# Side-chain swaps in a minibinder against a mycobacterial HTH protein

Target, an HTH cro/C1-type domain-containing protein from Mycobacteriaceae: MIGVVAVPDSTERRAARHSSRAEVAFKRELVASRENAGLSQRRLAELMGVDPAAVRRIERLDSDPNLSTLRQYLTHCWASMELRVISQTTPTTDCRR

Starting minibinder, 94 residues: MEILKSKERERNGATFRAIRYRDEDGKERDASFVLVDEGDDPGQPPVLVLYVADDDDNDRSIMVEFSPEEALEILASDSEELALRLYERKVRER

Backbone model:
Amino acid sequence: MIGVVAVPDSTERRAARHSSRAEVAFKRELVASRENAGLSQRRLAELMGVDPAAVRRIERLDSDPNLSTLRQYLTHCWASMELRVISQTTPTTDCRR
Amino acid sequence: MEILKSKERERNGATFRAIRYRDEDGKERDASFVLVDEGDDPGQPPVLVLYVADDDDNDRSIMVEFSPEEALEILASDSEELALRLYERKVRER
């Protein structure tokens, strides 16, 4: 793609990948929270006042639910979420296990 | 197994695919998966995760993260079918 050839590992690309990795990990934790609470998708939907298709949509990897929706989802699972902004202008090497 | 519909898009540095398929029992299922490649950062392995929902009201969905080795095999084959077969194997092992 000639129009984007000037793409060494830019800060923007690194930030986008980091955010996507975090979103995937978050989606995994979202589903795990419901399962750990012993809730089916239907039961969680009842608690949230939505139909089960809405819960399935929230859980899909390609959906982008509102923060308020995610908060409501997690509250019924007896969980909460933590939000952080991470600067990608400060390189970090993590040598821990 | 039969892939009925597949749609790909990129968002936020990741590739998503939404797949409608029929499993070996003839049941239609919706899957989505996401790939985040290594890019130019050698300290970050690729991430490939698949999520399958059951429209026939079994109240369940299962999410599977593939190992880096499995992810590379799926990418090298460019096969949604391989990804779905590996997914079903992992589900049966649960």

The site was largely helical and rich in arginine, including target R17, R21 and R28. Target V24 and L61 formed a hydrophobic patch, which the binder's sheet covered with V34 and V49. Binder D37 and E65 formed salt bridges with target R17 and R28, respectively, and binder Y51 hydrogen-bonded to target Q41 and E59.

Nothing was measured; all structures and effects on binding were predicted by a model. Each trial was compared with the parent sequence, the best design at that point. Target residues are marked as such, and all others belong to the binder.

## The sheet and its flanking loops

Trial 1, R9F with V47L, was predicted to bind better. On strand 1, F9 lay against target D62, whose backbone now hydrogen-bonded to binder R11 instead of R9. On strand 4, L47 kept valine's contact with target R21 and also reached target V24, plausibly covering more of the hydrophobic patch. Both swaps were carried forward.

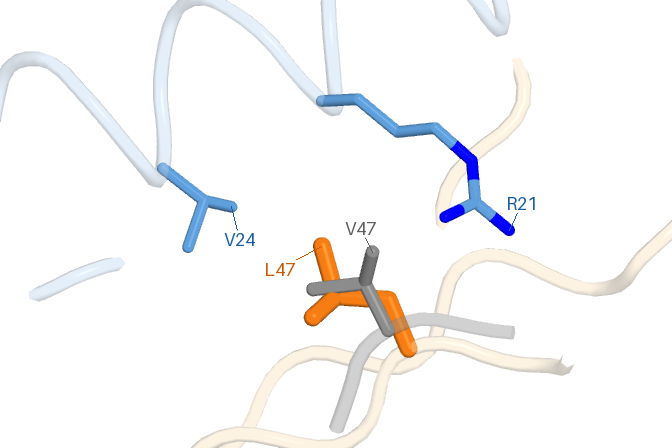
V47L beside target R21 and V24, with the old side chain gray, the new one orange and target residues blue. These views use one predicted model apiece and draw its polar contacts as dashes; only those that persist from model to model count as bonds in the text.

With L47P and D54Y in trial 2, predicted binding weakened sharply. Loop residue Y54 gained packing against target Q41 and R56 and a hydrogen bond to the latter, but P47 lost target V24 and only grazed target R21. Proline lacks a backbone NH and may have distorted the strand.

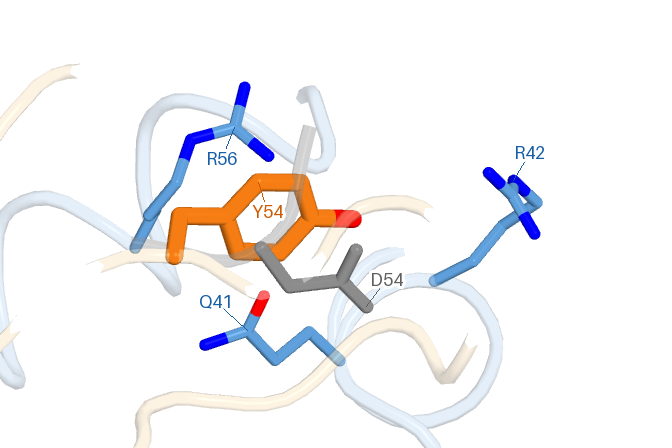
D54Y with target Q41, R42 and R56.

Modelled binding strength for the F9K and A31Y variant, trial 3, was far below the parent's. K9 did not maintain phenylalanine's packing on target D62, and Y31 on strand 3 lost alanine's backbone hydrogen bond to target R60. Either loss could have loosened the hold on this target loop.

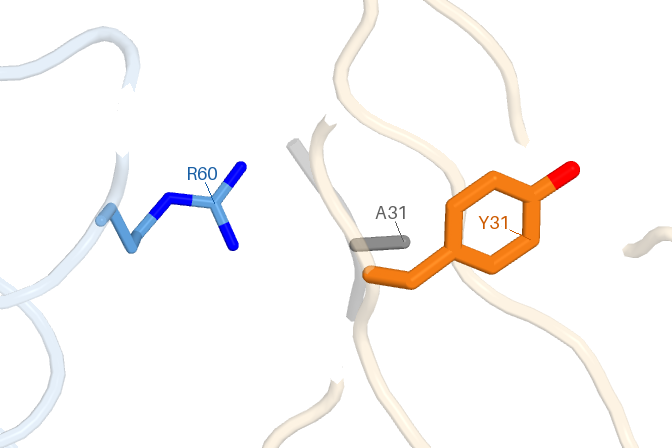
A31Y with target R60.

For V36Y and D56Y in trial 4, the prediction was much worse. V36 on strand 3 had rested against target R17 and R21, while loop residue D56 had scarcely reached target R42. The variant could not be placed reliably on the target, so its contacts offered no explanation.

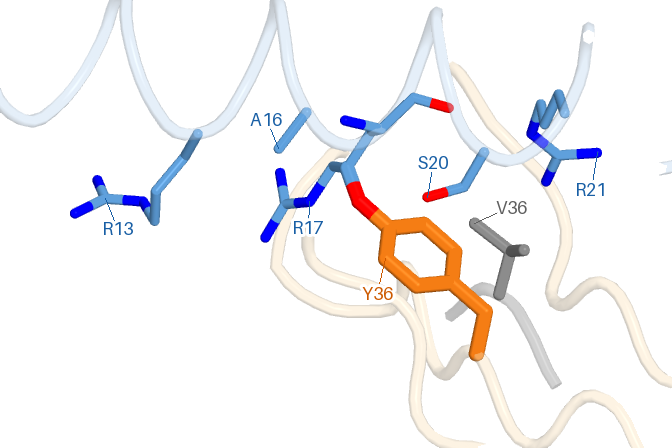
V36Y with target R13, A16, R17, S20 and R21.

## Acidic residues around the interface

With D55E and E65K in trial 5, computed binding weakened. Loop residue E55 gained packing on target R56, but K65 on strand 5 replaced the salt bridge to target R28 with a close pair of positive charges, a probable source of repulsion. The bridge from D37 to target R17 also disappeared.

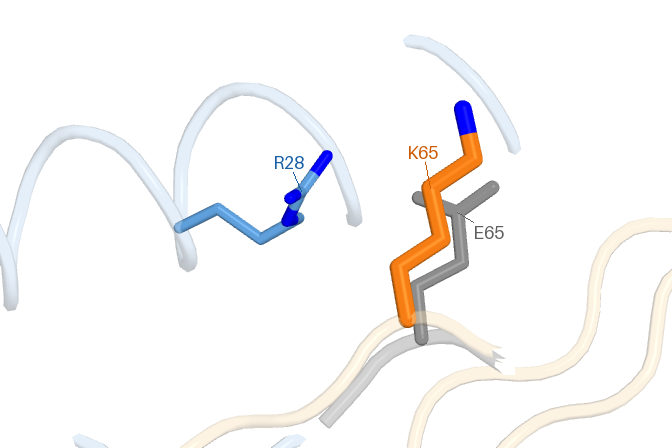
E65K with target R28.

Predicted affinity for the D37P and D40Y variant, trial 6, was far lower than for the parent sequence. D37 had bonded to target R17 and R21, and D40 to target D9. Neither replacement held a lasting contact, suggesting that this loop needed its charge, its backbone shape or both.

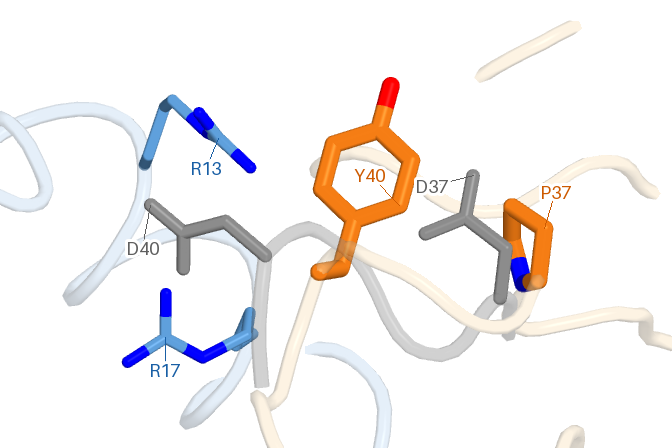
D37P and D40Y with target R13 and R17, the old binder superimposed on the new pose.

## Loops and strands at the periphery

Trial 7, G13L with Q44F, gave better predicted binding. Glycine had only brushed the target helix, whereas L13 extended from its loop onto target R13, A16 and R17, probably exploiting alanine's methyl group and the arginines' aliphatic stems. F44 gave up glutamine's hydrogen bond and most of its contact with target R21. Both swaps entered the parent sequence.

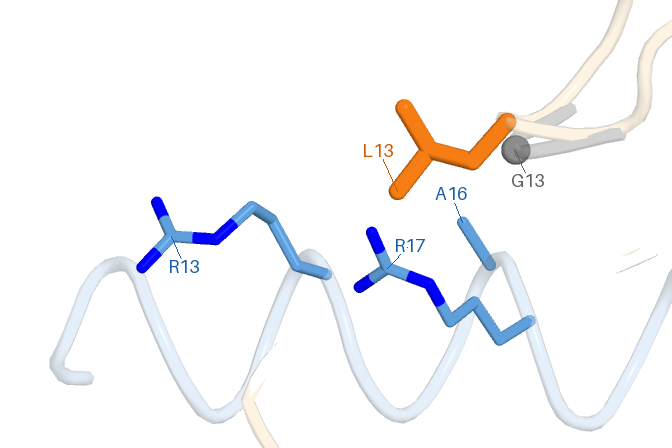
G13L with target R13, A16 and R17.

With F44W and L50D in trial 8, modelled binding fell steeply. W44 packed against target H18 and R21, while position 50 remained marginal to target L61. Binder S32, V36 and D37 each lost a polar contact. Aspartate is a poor strand former and may have unsettled the sheet from strand 4.

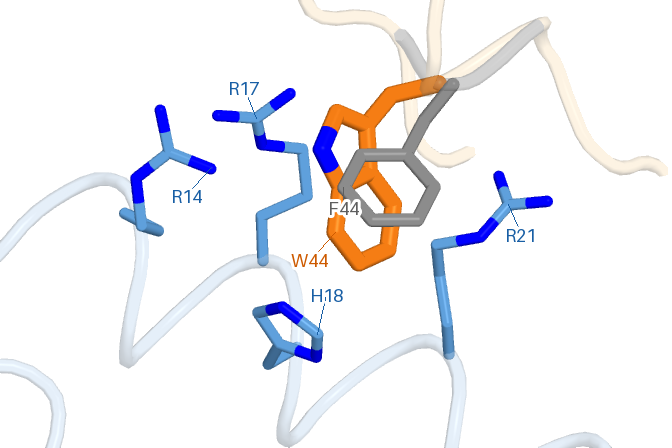
F44W with target R14, R17, H18 and R21.

Expected binding for the D30Y and N58A variant, trial 9, was much weaker than the parent's. Position 30 on strand 3 hardly met target R60 in either form. Loop residue A58 exchanged a hydrogen bond to target R56 for packing on target Q41. D37 lost its salt bridge while E38 gained bridges to target R17 and R21, leaving the size of the drop unexplained.

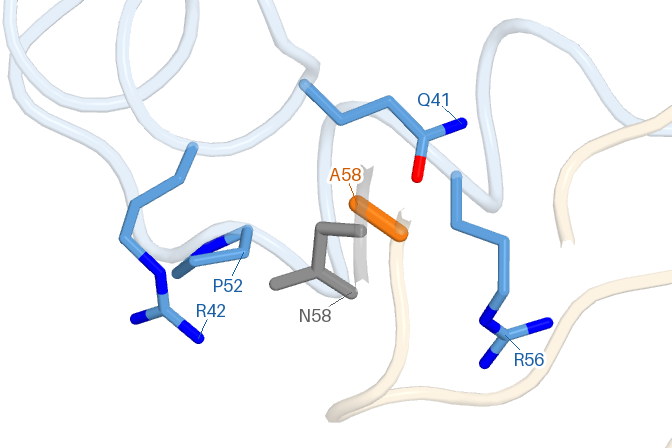
N58A with target Q41, R42, P52 and R56.

## The sheet face and adjoining loops

For S61H and M63Y in trial 10, the prediction was worse. H61 kept the hydrogen bond to target Q41 and added one to target R34, while Y63 on strand 5 bonded to the backbone of target K27 and E59. However, L13 and V36 lost contacts, so the larger rings may have shifted the binder.

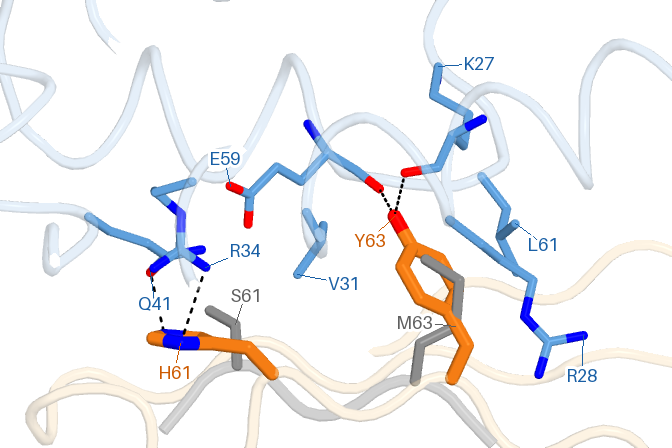
S61H and M63Y with target K27, R28, V31, R34, Q41, E59 and L61.

With V36Y and D37Y in trial 11, predicted binding weakened greatly. Y36 still met target R17 and R21 but lost target S20, and Y37 made no persistent contact. Both backbone hydrogen bonds from these positions to target R21 vanished. Although E38 took over the bridge to target R17, the segment appeared ill suited to two bulky rings.

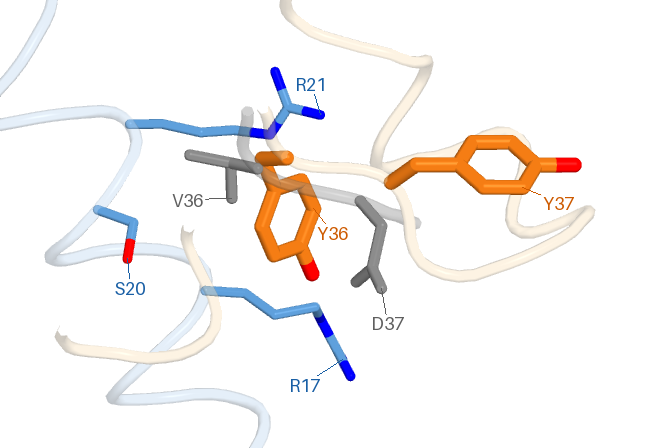
V36Y and D37Y with target R17, S20 and R21.

Computed affinity for the F16Y and V34A variant, trial 12, was about level with the parent's. Y16 on strand 2 lay against target L61 and D62, as phenylalanine had. A34 on strand 3 kept target L61 but lost target V24, which neighboring side chains may have covered adequately. Neither swap was retained.

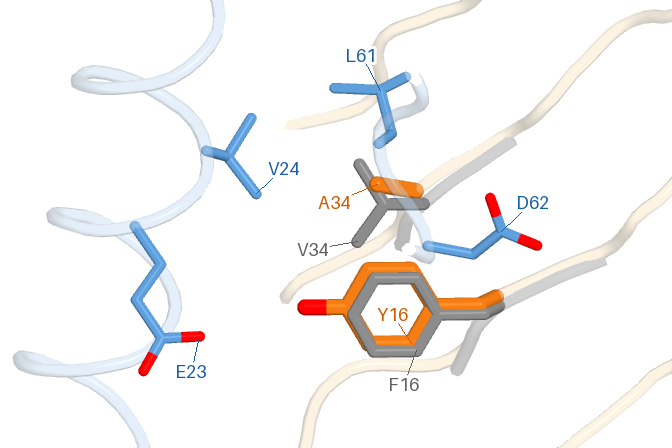
F16Y and V34A with target E23, V24, L61 and D62.

Trial 13, F44Y with M63I, was predicted to bind worse. Position 44 still only skimmed target R21. I63 kept target R28 and reached target V31 but lost target K27 and L61, and the E65 salt bridge broke. Branched isoleucine may have been unable to span the surface that flexible methionine covered.

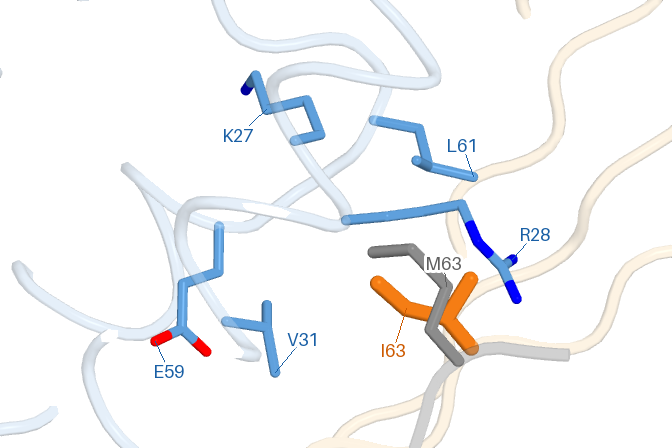
M63I with target K27, R28, V31, E59 and L61.

With F16Y and F33M in trial 14, predicted binding improved. Y16 preserved the packing on target L61 and D62, and position 33 on strand 3 stayed at the fringe of target L61, so the contacts did not explain the gain. F16Y had also appeared in trial 12, but neither swap was tested alone. Both were carried forward.

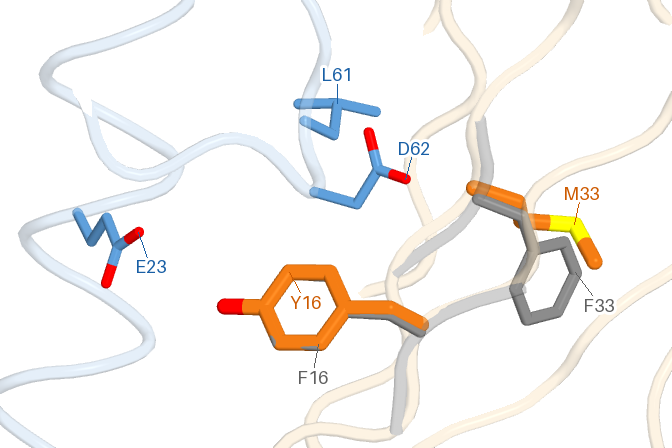
F16Y and F33M with target E23, L61 and D62.

## Contacts around target R17 and Q41

Modelled affinity for the V36I and D40G variant, trial 15, was lower than for the new parent sequence. Position 40 had no stable contact before or after. I36 lost target R17, and D37 lost its bonds to target R17 and R21. Even one extra carbon may have displaced this segment.

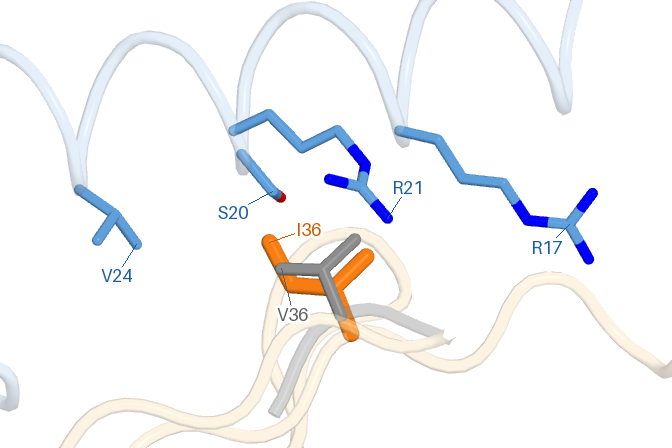
V36I with target R17, S20, R21 and V24.

For L13W and D37A in trial 16, the prediction was worse. W13 retained target R13 and A16 but not target R17. A37 lost both the salt bridge to that arginine and the backbone bond to target R21. Reduced contact with target R17 from both positions was a plausible cause.

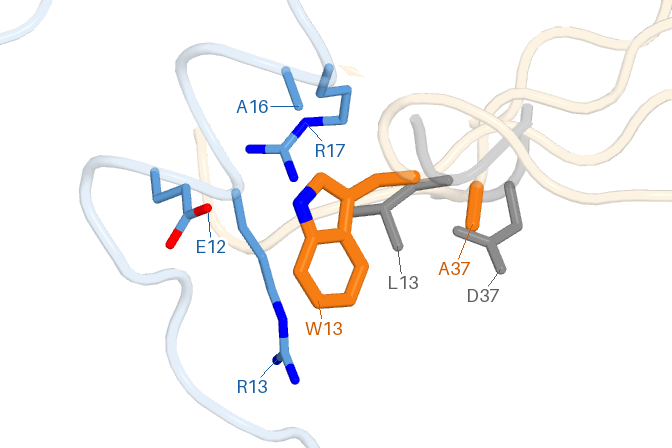
L13W and D37A with target E12, R13, A16 and R17.

With L13T and Y51F in trial 17, computed binding declined. The shorter T13 reached only target R13. On strand 4, F51 kept the ring's packing on target E59, R60 and L61 but, lacking the hydroxyl, lost the hydrogen bonds to target Q41 and E59. Either change could have been responsible.

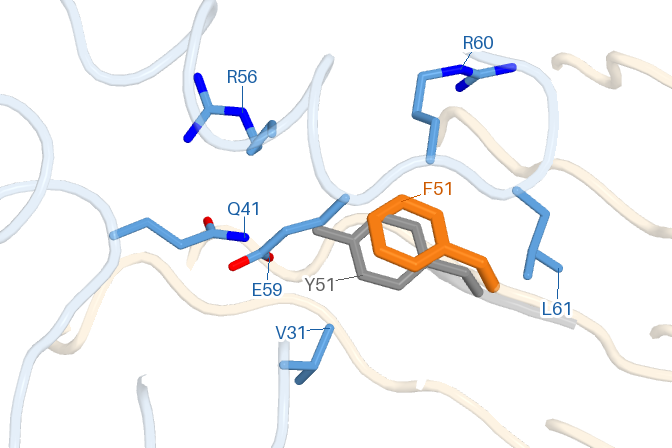
Y51F with target V31, Q41, R56, E59, R60 and L61.

Predicted binding strength for the E38G and S61L variant, trial 18, roughly matched the parent's. Position 38 remained peripheral to target R17 and R21. Binder L61 lost serine's hydrogen bond to target Q41, which was perhaps dispensable or offset by a new bridge from D55 to target R56. The swaps were not kept.

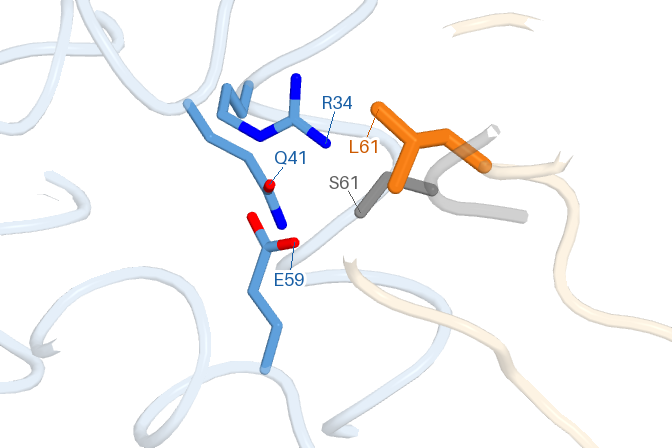
S61L with target R34, Q41 and E59.

## The whole interface

The best design came from trial 14. It carried R9F, G13L, F16Y, F33M, Q44F and V47L, and was predicted to bind far better than the start, with a confidently modelled interface.

Final sequence: MEILKSKEFERNLATYRAIRYRDEDGKERDASMVLVDEGDDPGFPPLLVLYVADDDDNDRSIMVEFSPEEALEILASDSEELALRLYERKVRER

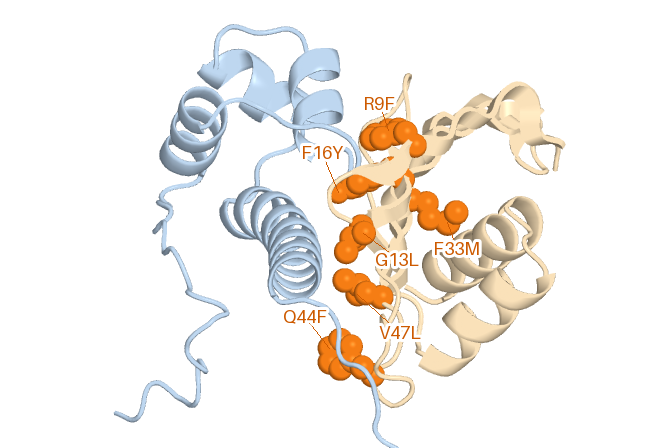
The final complex, with the target pale blue, the binder pale orange and side chains that differ from the start as orange spheres.

The predictions favored a hydrophobic sheet face over target V24 and L61, supplied by Y16, V34, L47, V49 and a flexible M63. Around it, they favored aromatic F9 against target D62, medium-sized aliphatic L13 against target R13, A16 and R17, and compact V36 against target R17, S20 and R21. The preferred polar anchors were acidic D37 and E65, opposite target R17 and R28, and the Y51 hydroxyl near target Q41 and E59. Every variant that lost the D37 salt bridge fared worse.

Because swaps came in pairs, these individual preferences remained inferences. With that limit, the predictions argued against proline at binder position 47, aspartate at 50, larger side chains at 36 and positive charge facing target R28. They also disfavored bulky swaps that gained local contacts while disturbing those along target R17 to R21.